# How a nanobody's loops meet a DUF6457 domain: a walk through the substitutions

The binder here is a nanobody, a single antibody domain of 119 residues that usually grips its target with three loops, CDR1, CDR2 and CDR3. The target is a DUF6457 domain-containing protein from Actinomycetes. Both chains are numbered straight through from their first residue, so the numbers won't match standard antibody schemes.

Target sequence: MTSDDWLARVAADLGVEPLAKTDDLLDLTREIAHSLERRFGPLTLFLLGQAVAAGGDRDVLVARLRAMLPAG

Starting nanobody: QVQLVESGGGLVQAGGSLRLSCAASGYTFSIHAMGWYRQAPGKERELVAGILVSSGLTYYADSVKGRFTISRDNAKNTVYLQMNSLKPEDTAVYYCAAALSPIGRYSYWGQGTQVTVSS

In silico complex, binder last:
């Protein structure tokens, strides 16, 4: 198993779309860790996932979350 | 029902500035966010900037940060996009958009205004 295969297998098992533009999500988690605390990265992405599932635009929501972060 | 009317597009030399306006009418009480998207020939439409009505929070695509500023006149239900330091790659049709839901889904669109930046 390679690390690239893991996310594809998870998406297939859970019946969800594969993740696109994963670097954007990783960049957001790094910014959260820098501005706040590392533990909030995964938790924020989970909340983001809930909003996207409810019909939200992921690119808009990522940009909004980055704008909410305190300066560094 | 919301209607959006853009204005302010045109031809400008690289390094120049333009200010776009978008006036909202109709059921404007329901608007949670307004924003700007752009679409260049052969490319997908992309977010440029947005503003939340209640809080005034602004957000931007990385490609325009530091050069473009979105603002809103609360009394007139009008948003503006100040575009400075324009580059040829900013050439596109610019669309005003409004979201009636806080989750950031833009449901209402203007007809667009052309911005052309010559070198």
């Amino acid at each position: 198993m390679t690390s690239d295969d893991w996310l594809a297998r998870v998406a297939a098992d859970l019946g969800v779309e594969p993740l696109a533009k994963t670097d954007d999500l990783l960049d957001l988690t790094r910014e959260i860790a820098h501005s706040l605390e590392r533990r909030f990265g995964p938790l924020t992405l989970f909340l983001l996932g809930q909003a996207v599932a409810a019909g939200g635009d992921r690119d808009v929501l990522v940009a909004r979350l980055r704008a909410m972060l305190p300066a560094g | 029902q919301v209607q959006l009317v853009e204005s302010g597009g045109g031809l400008v030399q690289a390094g120049g500035s333009l200010r776009l306006s978008c006036a909202a009418s109709g059921y404007t009480f329901s608007i949670h966010a307004m924003g700007w998207y752009r679409q260049a020939p052969g490319k997908e439409r992309e977010l440029v900037a947005g503003i939340l009505v209640s809080s005034g929070l602004t957000y931007y695509a990385d490609s325009v940060k530091g050069r473009f500023t979105i603002s809103r006149d609360n009394a007139k239900n009008t948003v503006y996009l100040q575009m400075n330091s324009l580059k040829p790659e900013d050439t596109a049709v610019y669309y005003c958009a409004a979201a009636l839901s806080p989750i950031g889904r833009y449901s209402y669109w203007g007809q667009g205004t052309q911005v052309t930046v010559s070198s």

The starting design has no dependable modelled position on the target, so none of its residues can be assigned a trustworthy contact. It is the first working design, and each mutant below is compared with the working design of the moment. Everything here, structures and effects alike, comes from computational models, and no experiment has yet checked any of it.

## CDR3 and CDR2

The first mutant is G104S/Y106R, both in CDR3. It is a poorer predicted binder, so the working design is unchanged. Ser104 adds a small polar side chain where there was none, and Arg106 swaps an aromatic ring for a long positive chain. Neither version has a reliable pose, so the contacts can't say which change matters.

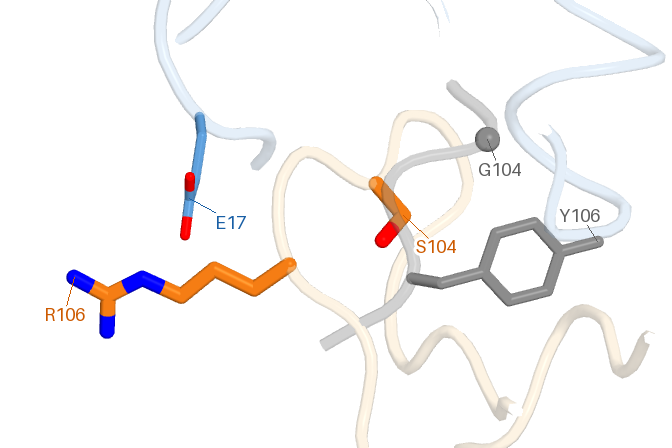
Close-up of G104S/Y106R near Glu17 of the target, with the old side chains in gray, the new ones in orange and the target's residues in blue. Only one of the repeated predictions is pictured each time, with dashes for its possible hydrogen bonds; some don't hold up in repeat predictions, and the text doesn't count them.

Next comes P102V/G104F, again in CDR3. Predicted binding is weaker, and the substitutions are dropped. Val102 gives up proline's rigid ring, while Phe104 puts a bulky aromatic group in place of glycine, the smallest and most flexible residue. With no trustworthy contacts before or after, the cause stays open.

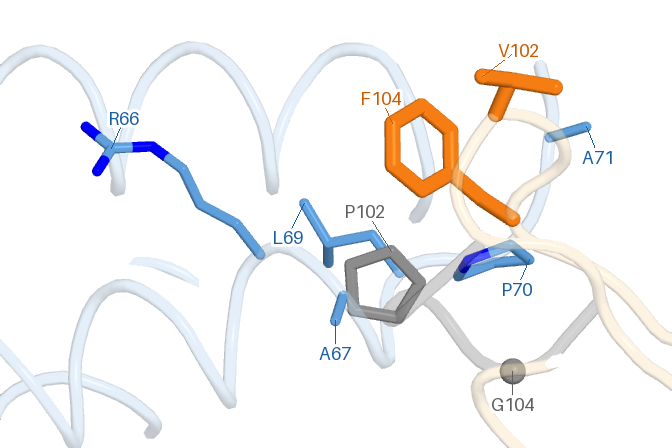
Close-up of P102V/G104F, with Arg66, Ala67, Leu69, Pro70 and Ala71 of the target drawn.

In CDR2, L52A is tested alone. The predicted effect is negative, and Leu52 stays. Alanine is still nonpolar but much smaller, so it offers less surface for packing. Whether that is the reason can't be read from the models, which place neither version with confidence.

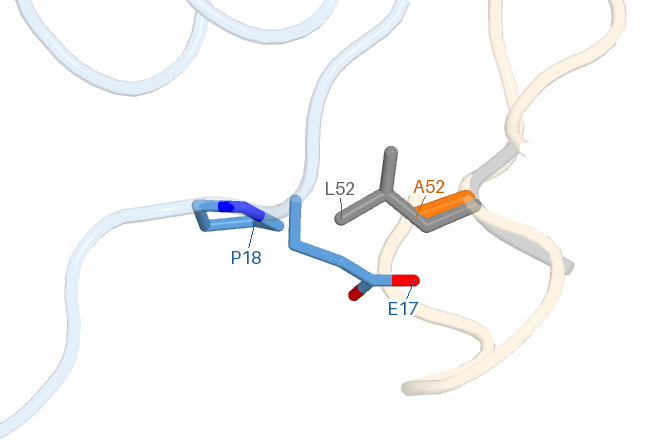
Close-up of L52A, with Glu17 and Pro18 of the target drawn.

The mutant L52G/R105L touches CDR2 and CDR3 together. It is predicted to bind more weakly and isn't kept. Gly52 has no side chain at all, and Leu105 replaces a positive charge with a nonpolar group. The pose is uncertain on both sides of the comparison, so the loss can't be assigned to either residue.

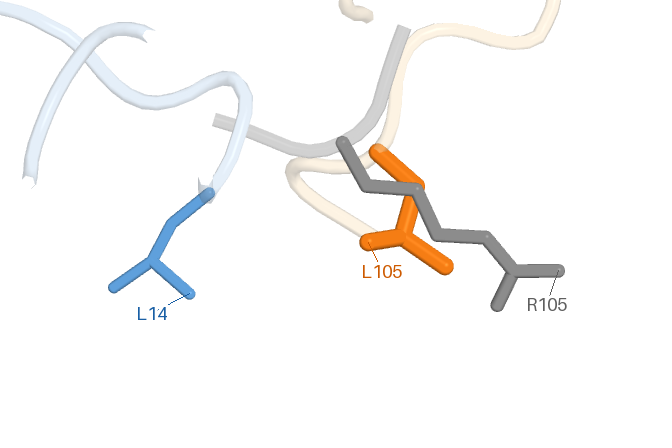
Close-up of R105L, from the mutant L52G/R105L, with Leu14 of the target drawn.

G104V/R105G changes two neighbors in CDR3. This pair is expected to reduce affinity, and the working design stands. Val104 adds bulk and stiffens the backbone, whereas Gly105 removes arginine's charge and adds flexibility. Once more there are no dependable contacts to explain the result.

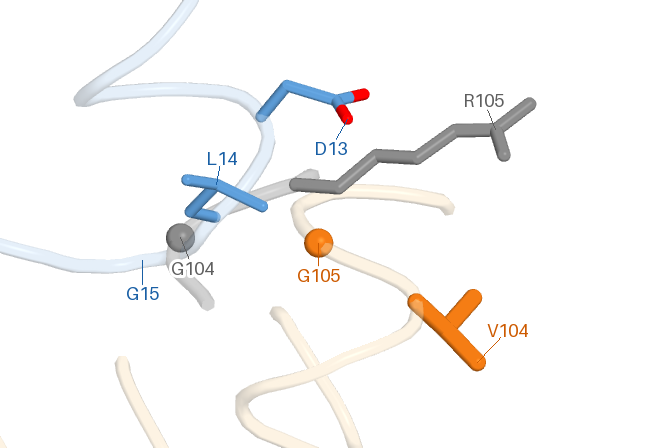
Close-up of G104V/R105G, with Asp13, Leu14 and Gly15 of the target drawn.

L52I/I103D pairs a gentle change in CDR2 with a drastic one in CDR3. The outcome is another poorer predicted binder, not carried forward. Ile52 keeps leucine's size and oiliness but branches closer to the backbone; Asp103 turns a nonpolar side chain into a negative one. The second is the larger chemical change, but without a firm pose that doesn't show it to be the culprit.

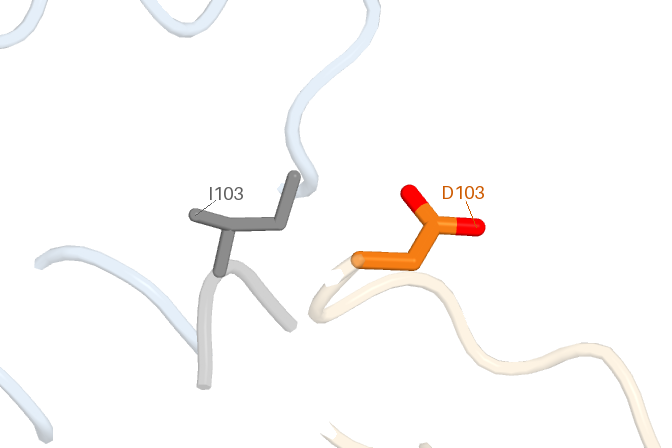
Close-up of I103D, from the mutant L52I/I103D, with no target residue near enough to be drawn.

## CDR1 and the end of CDR3

A33E is a single substitution in CDR1. The predicted effect is positive and large, and A33E becomes part of the working design. Ala33 had no dependable contact; Glu33 is modelled in a salt bridge with Arg64, on a helix of the target. A likely reason is charge: a negative side chain suits a positive partner, and alanine has no charge to offer. The model now also places the nanobody with some confidence, so contacts can be compared from here on.

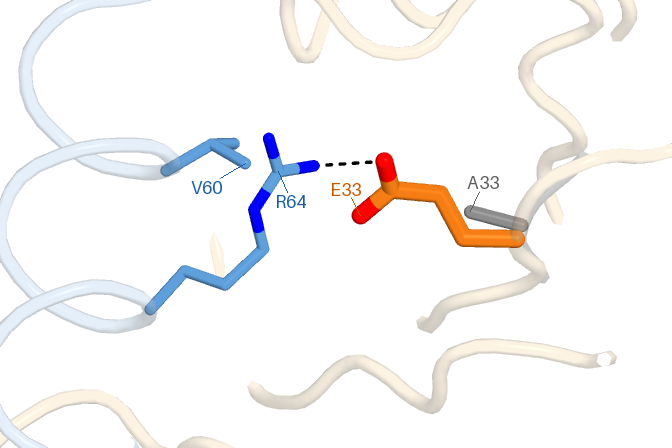
Close-up of A33E, with Val60 and Arg64 of the target drawn.

Y106F/S107D changes two adjacent residues at the end of CDR3. Predicted binding is stronger, and both substitutions are kept. Tyr106 already rests against the target's Val60, and Phe106 does the same without the hydroxyl group. That plausibly suits a nonpolar neighbor, which has no use for the hydroxyl. Residue 107 has no lasting contact with the target as either serine or aspartate. Elsewhere, Glu33 now also lies against Arg64, while Ile103 loses its contact with Gly56. Because the two changes come together, the gain can't be divided between them.

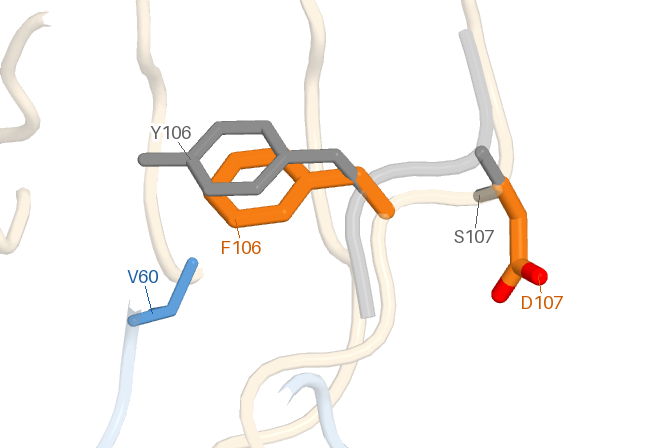
Close-up of Y106F/S107D, with Val60 of the target drawn.

## CDR2 alongside CDR3

Y59K/G104R alters one residue in each loop. It is a far poorer predicted binder, and the working design keeps Tyr59 and Gly104. Tyr59 spreads over the target's Val60, Ala63 and Arg64, and Gly104 forms a hydrogen bond, backbone to backbone, with Asp57 in a target loop. In the mutant the confident pose is gone, and both contacts with it. One probable factor is that lysine has no aromatic ring and brings a positive charge toward Arg64, but the pair doesn't separate this from the effect of Arg104.

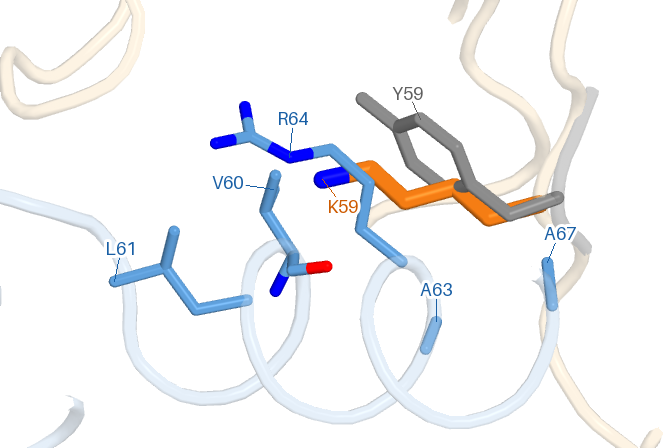
Close-up of Y59K, from the mutant Y59K/G104R, with Val60, Leu61, Ala63, Arg64 and Ala67 of the target drawn.

T58A, in CDR2, is tested by itself. Predicted binding is essentially unchanged, so the working design keeps Thr58. The threonine only grazes Ala67 of the target, and Ala58 does no more. Losing a small polar group probably costs little where there was so little contact to begin with.

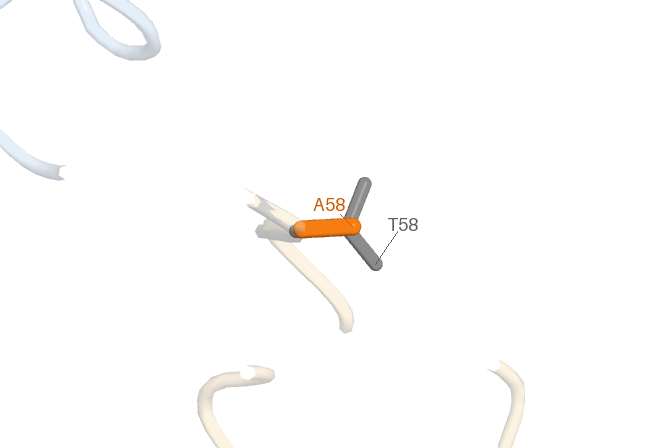
Close-up of T58A, with no target residue near enough to be drawn.

T58M/F106L returns to that position and adds a change in CDR3. The mutant is predicted to bind more weakly and is set aside. Met58 makes the same glancing contact with Ala67 despite its longer chain. Phe106 had packed firmly against Val60, but Leu106 has only slight contact with Val60 and Asp57. Nearby, the binder's Tyr37 gives up its hydrogen bond to Asp57 and leans on Val60 instead. The lost aromatic ring may well contribute, though Met58 isn't ruled out.

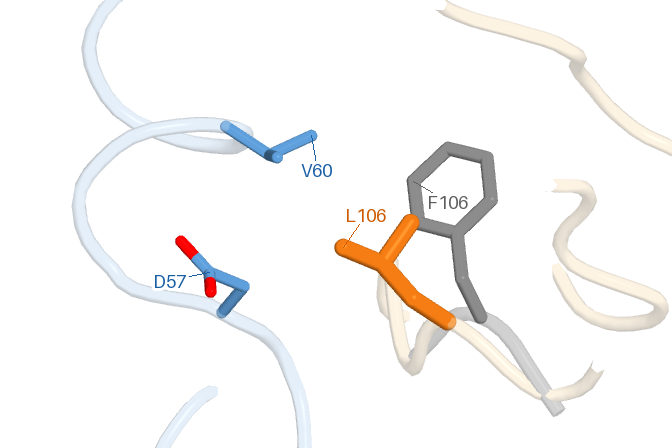
Close-up of F106L, from the mutant T58M/F106L, with Asp57 and Val60 of the target drawn.

L52I/R105D again spans CDR2 and CDR3. The predicted effect is strongly negative, and neither change is carried forward. Leu52 packs against Arg64, while the side chain of Arg105 hydrogen-bonds to the backbone of Ala54 and lies along Gly55. With the mutant, the model no longer finds a reliable pose. Asp105 is shorter and reverses the charge, so it probably can't stand in for arginine, but Ile52 changes at the same time and could share the blame.

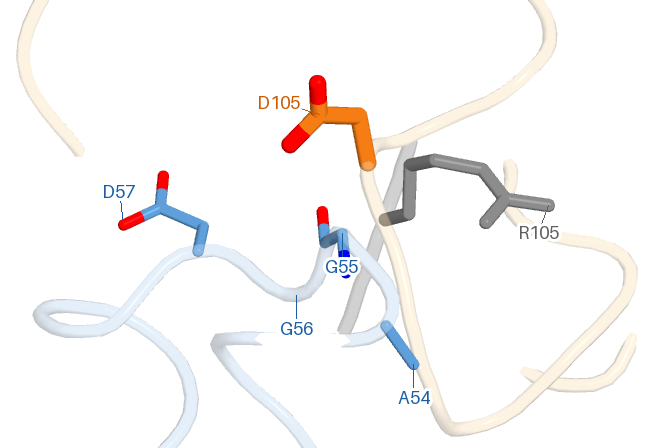
Close-up of R105D, from the mutant L52I/R105D, with Ala54, Gly55, Gly56 and Asp57 of the target drawn.

P102E/I103D puts two acids side by side in CDR3. It is expected to reduce affinity, and the working design doesn't change. Residue 102 hydrogen-bonds to Arg64 through its own backbone, and that bond survives the switch from proline to glutamate. Ile103 packs against Ala54 and Gly55, whereas Asp103 only brushes Gly56, Leu61 and Arg64. Trading a nonpolar side chain for a small charged one probably weakens this packing, although Glu102 could also play a part.

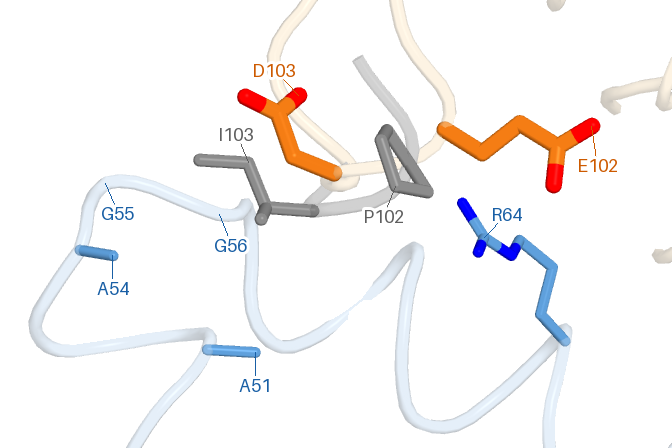
Close-up of P102E/I103D, with Ala51, Ala54, Gly55, Gly56 and Arg64 of the target drawn.

L52V/T58A places both substitutions in CDR2. This is a better predicted binder and becomes the working design. Val52 still packs against Arg64, as Leu52 did, and Ala58 still just touches Ala67. Since T58A alone made no real difference on the same background, the gain more likely comes from Val52 or from the combination. The listed contacts are the same before and after, so they don't show why.

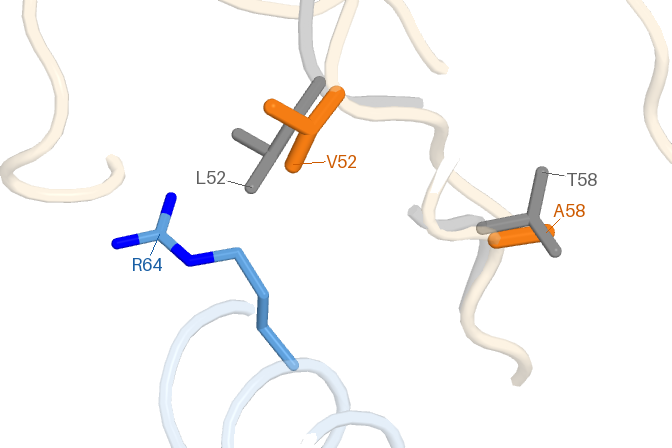
Close-up of L52V/T58A, with Arg64 of the target drawn.

## CDR1 and the start of CDR3

H32Y sits in CDR1, next to Glu33. Predicted affinity hardly moves, and His32 is retained. Histidine has only a faint contact with the target's Arg64, and the larger tyrosine ring makes no more of it. A residue this marginal probably has little influence in either form.

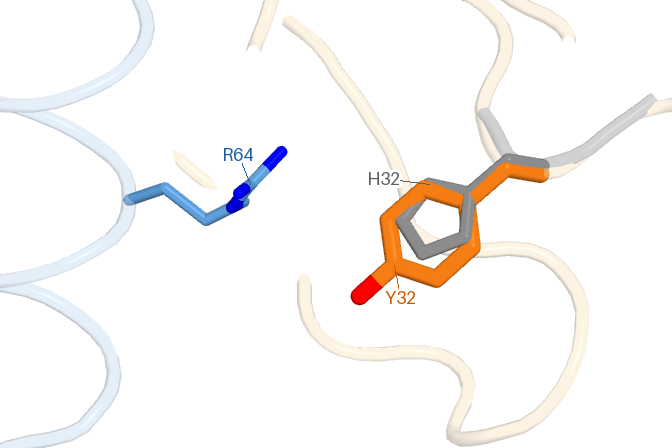
Close-up of H32Y, with Arg64 of the target drawn.

L100T lies at the start of CDR3. The mutant is predicted to bind about as well as the working design, which therefore keeps Leu100. Neither leucine nor threonine holds a stable contact with the target, which fits the flat result. Ile103 does pick up packing on Gly56, with no clear benefit.

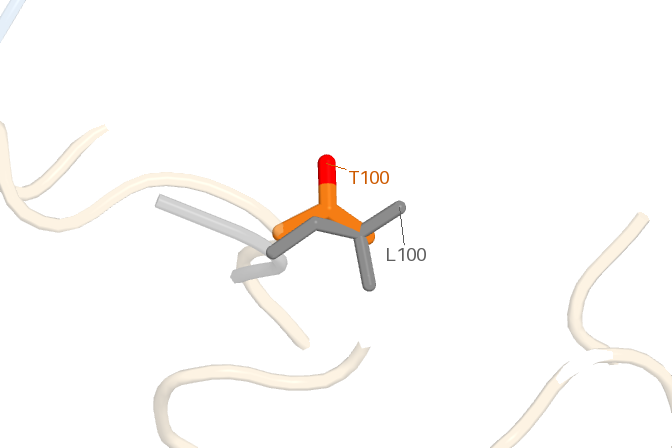
Close-up of L100T, with no target residue near enough to be drawn.

## The whole interface

The best design overall carries A33E, L52V, T58A, Y106F and S107D. It is a far better predicted binder than the starting nanobody, and its modelled interface earns moderate confidence.

Final nanobody: QVQLVESGGGLVQAGGSLRLSCAASGYTFSIHEMGWYRQAPGKERELVAGIVVSSGLAYYADSVKGRFTISRDNAKNTVYLQMNSLKPEDTAVYYCAAALSPIGRFDYWGQGTQVTVSS

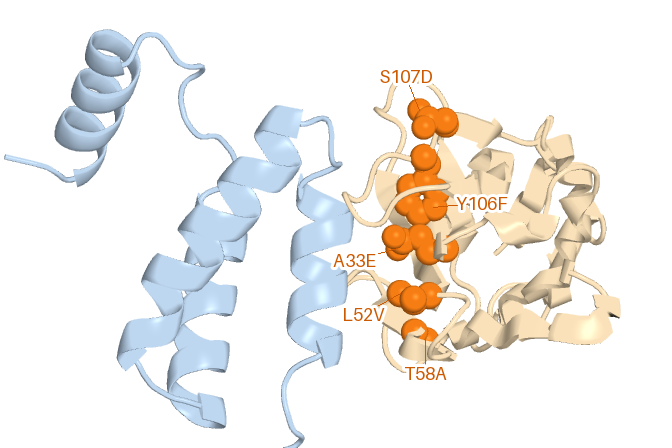
The whole final complex, with the target in pale blue, the binder in pale orange and the side chains that differ from the start as orange spheres.

## What this target wants from a binder

The predictions favor a negative side chain at position 33, facing the target's Arg64; glutamate is the only replacement tried there. Around it, they favor a compact nonpolar residue at 52, where valine and leucine both pack on Arg64. Alanine does worse there alone, and glycine and isoleucine appear only in losing pairs.

Aromatic residues suit the surface around Val60. Tyr59 covers Val60, Ala63 and Arg64, and position 106 packs on Val60 as either tyrosine or phenylalanine. Arginine and leucine at 106 both belong to weaker predicted pairs.

Along the target's loop, the models favor keeping Ile103 against Ala54 and Gly55, Gly104 bonded through its backbone to Asp57, and Arg105 reaching the backbone of Ala54. Every replacement tried at these three positions loses, but always with a partner, so the evidence for each is suggestive. Framework residues help too: Tyr37 hydrogen-bonds to Asp57, Leu47 packs on Asp59 and Val60, and Asp62 forms a salt bridge with Arg66.

The main things to avoid, on these predictions, are acids at 103 and 105 and added positive charge near Arg64 and Arg66; the binder's Lys65 already sits close to Arg66. Positions 32, 58 and 100 touch the target little or not at all, and the single changes tried there barely matter.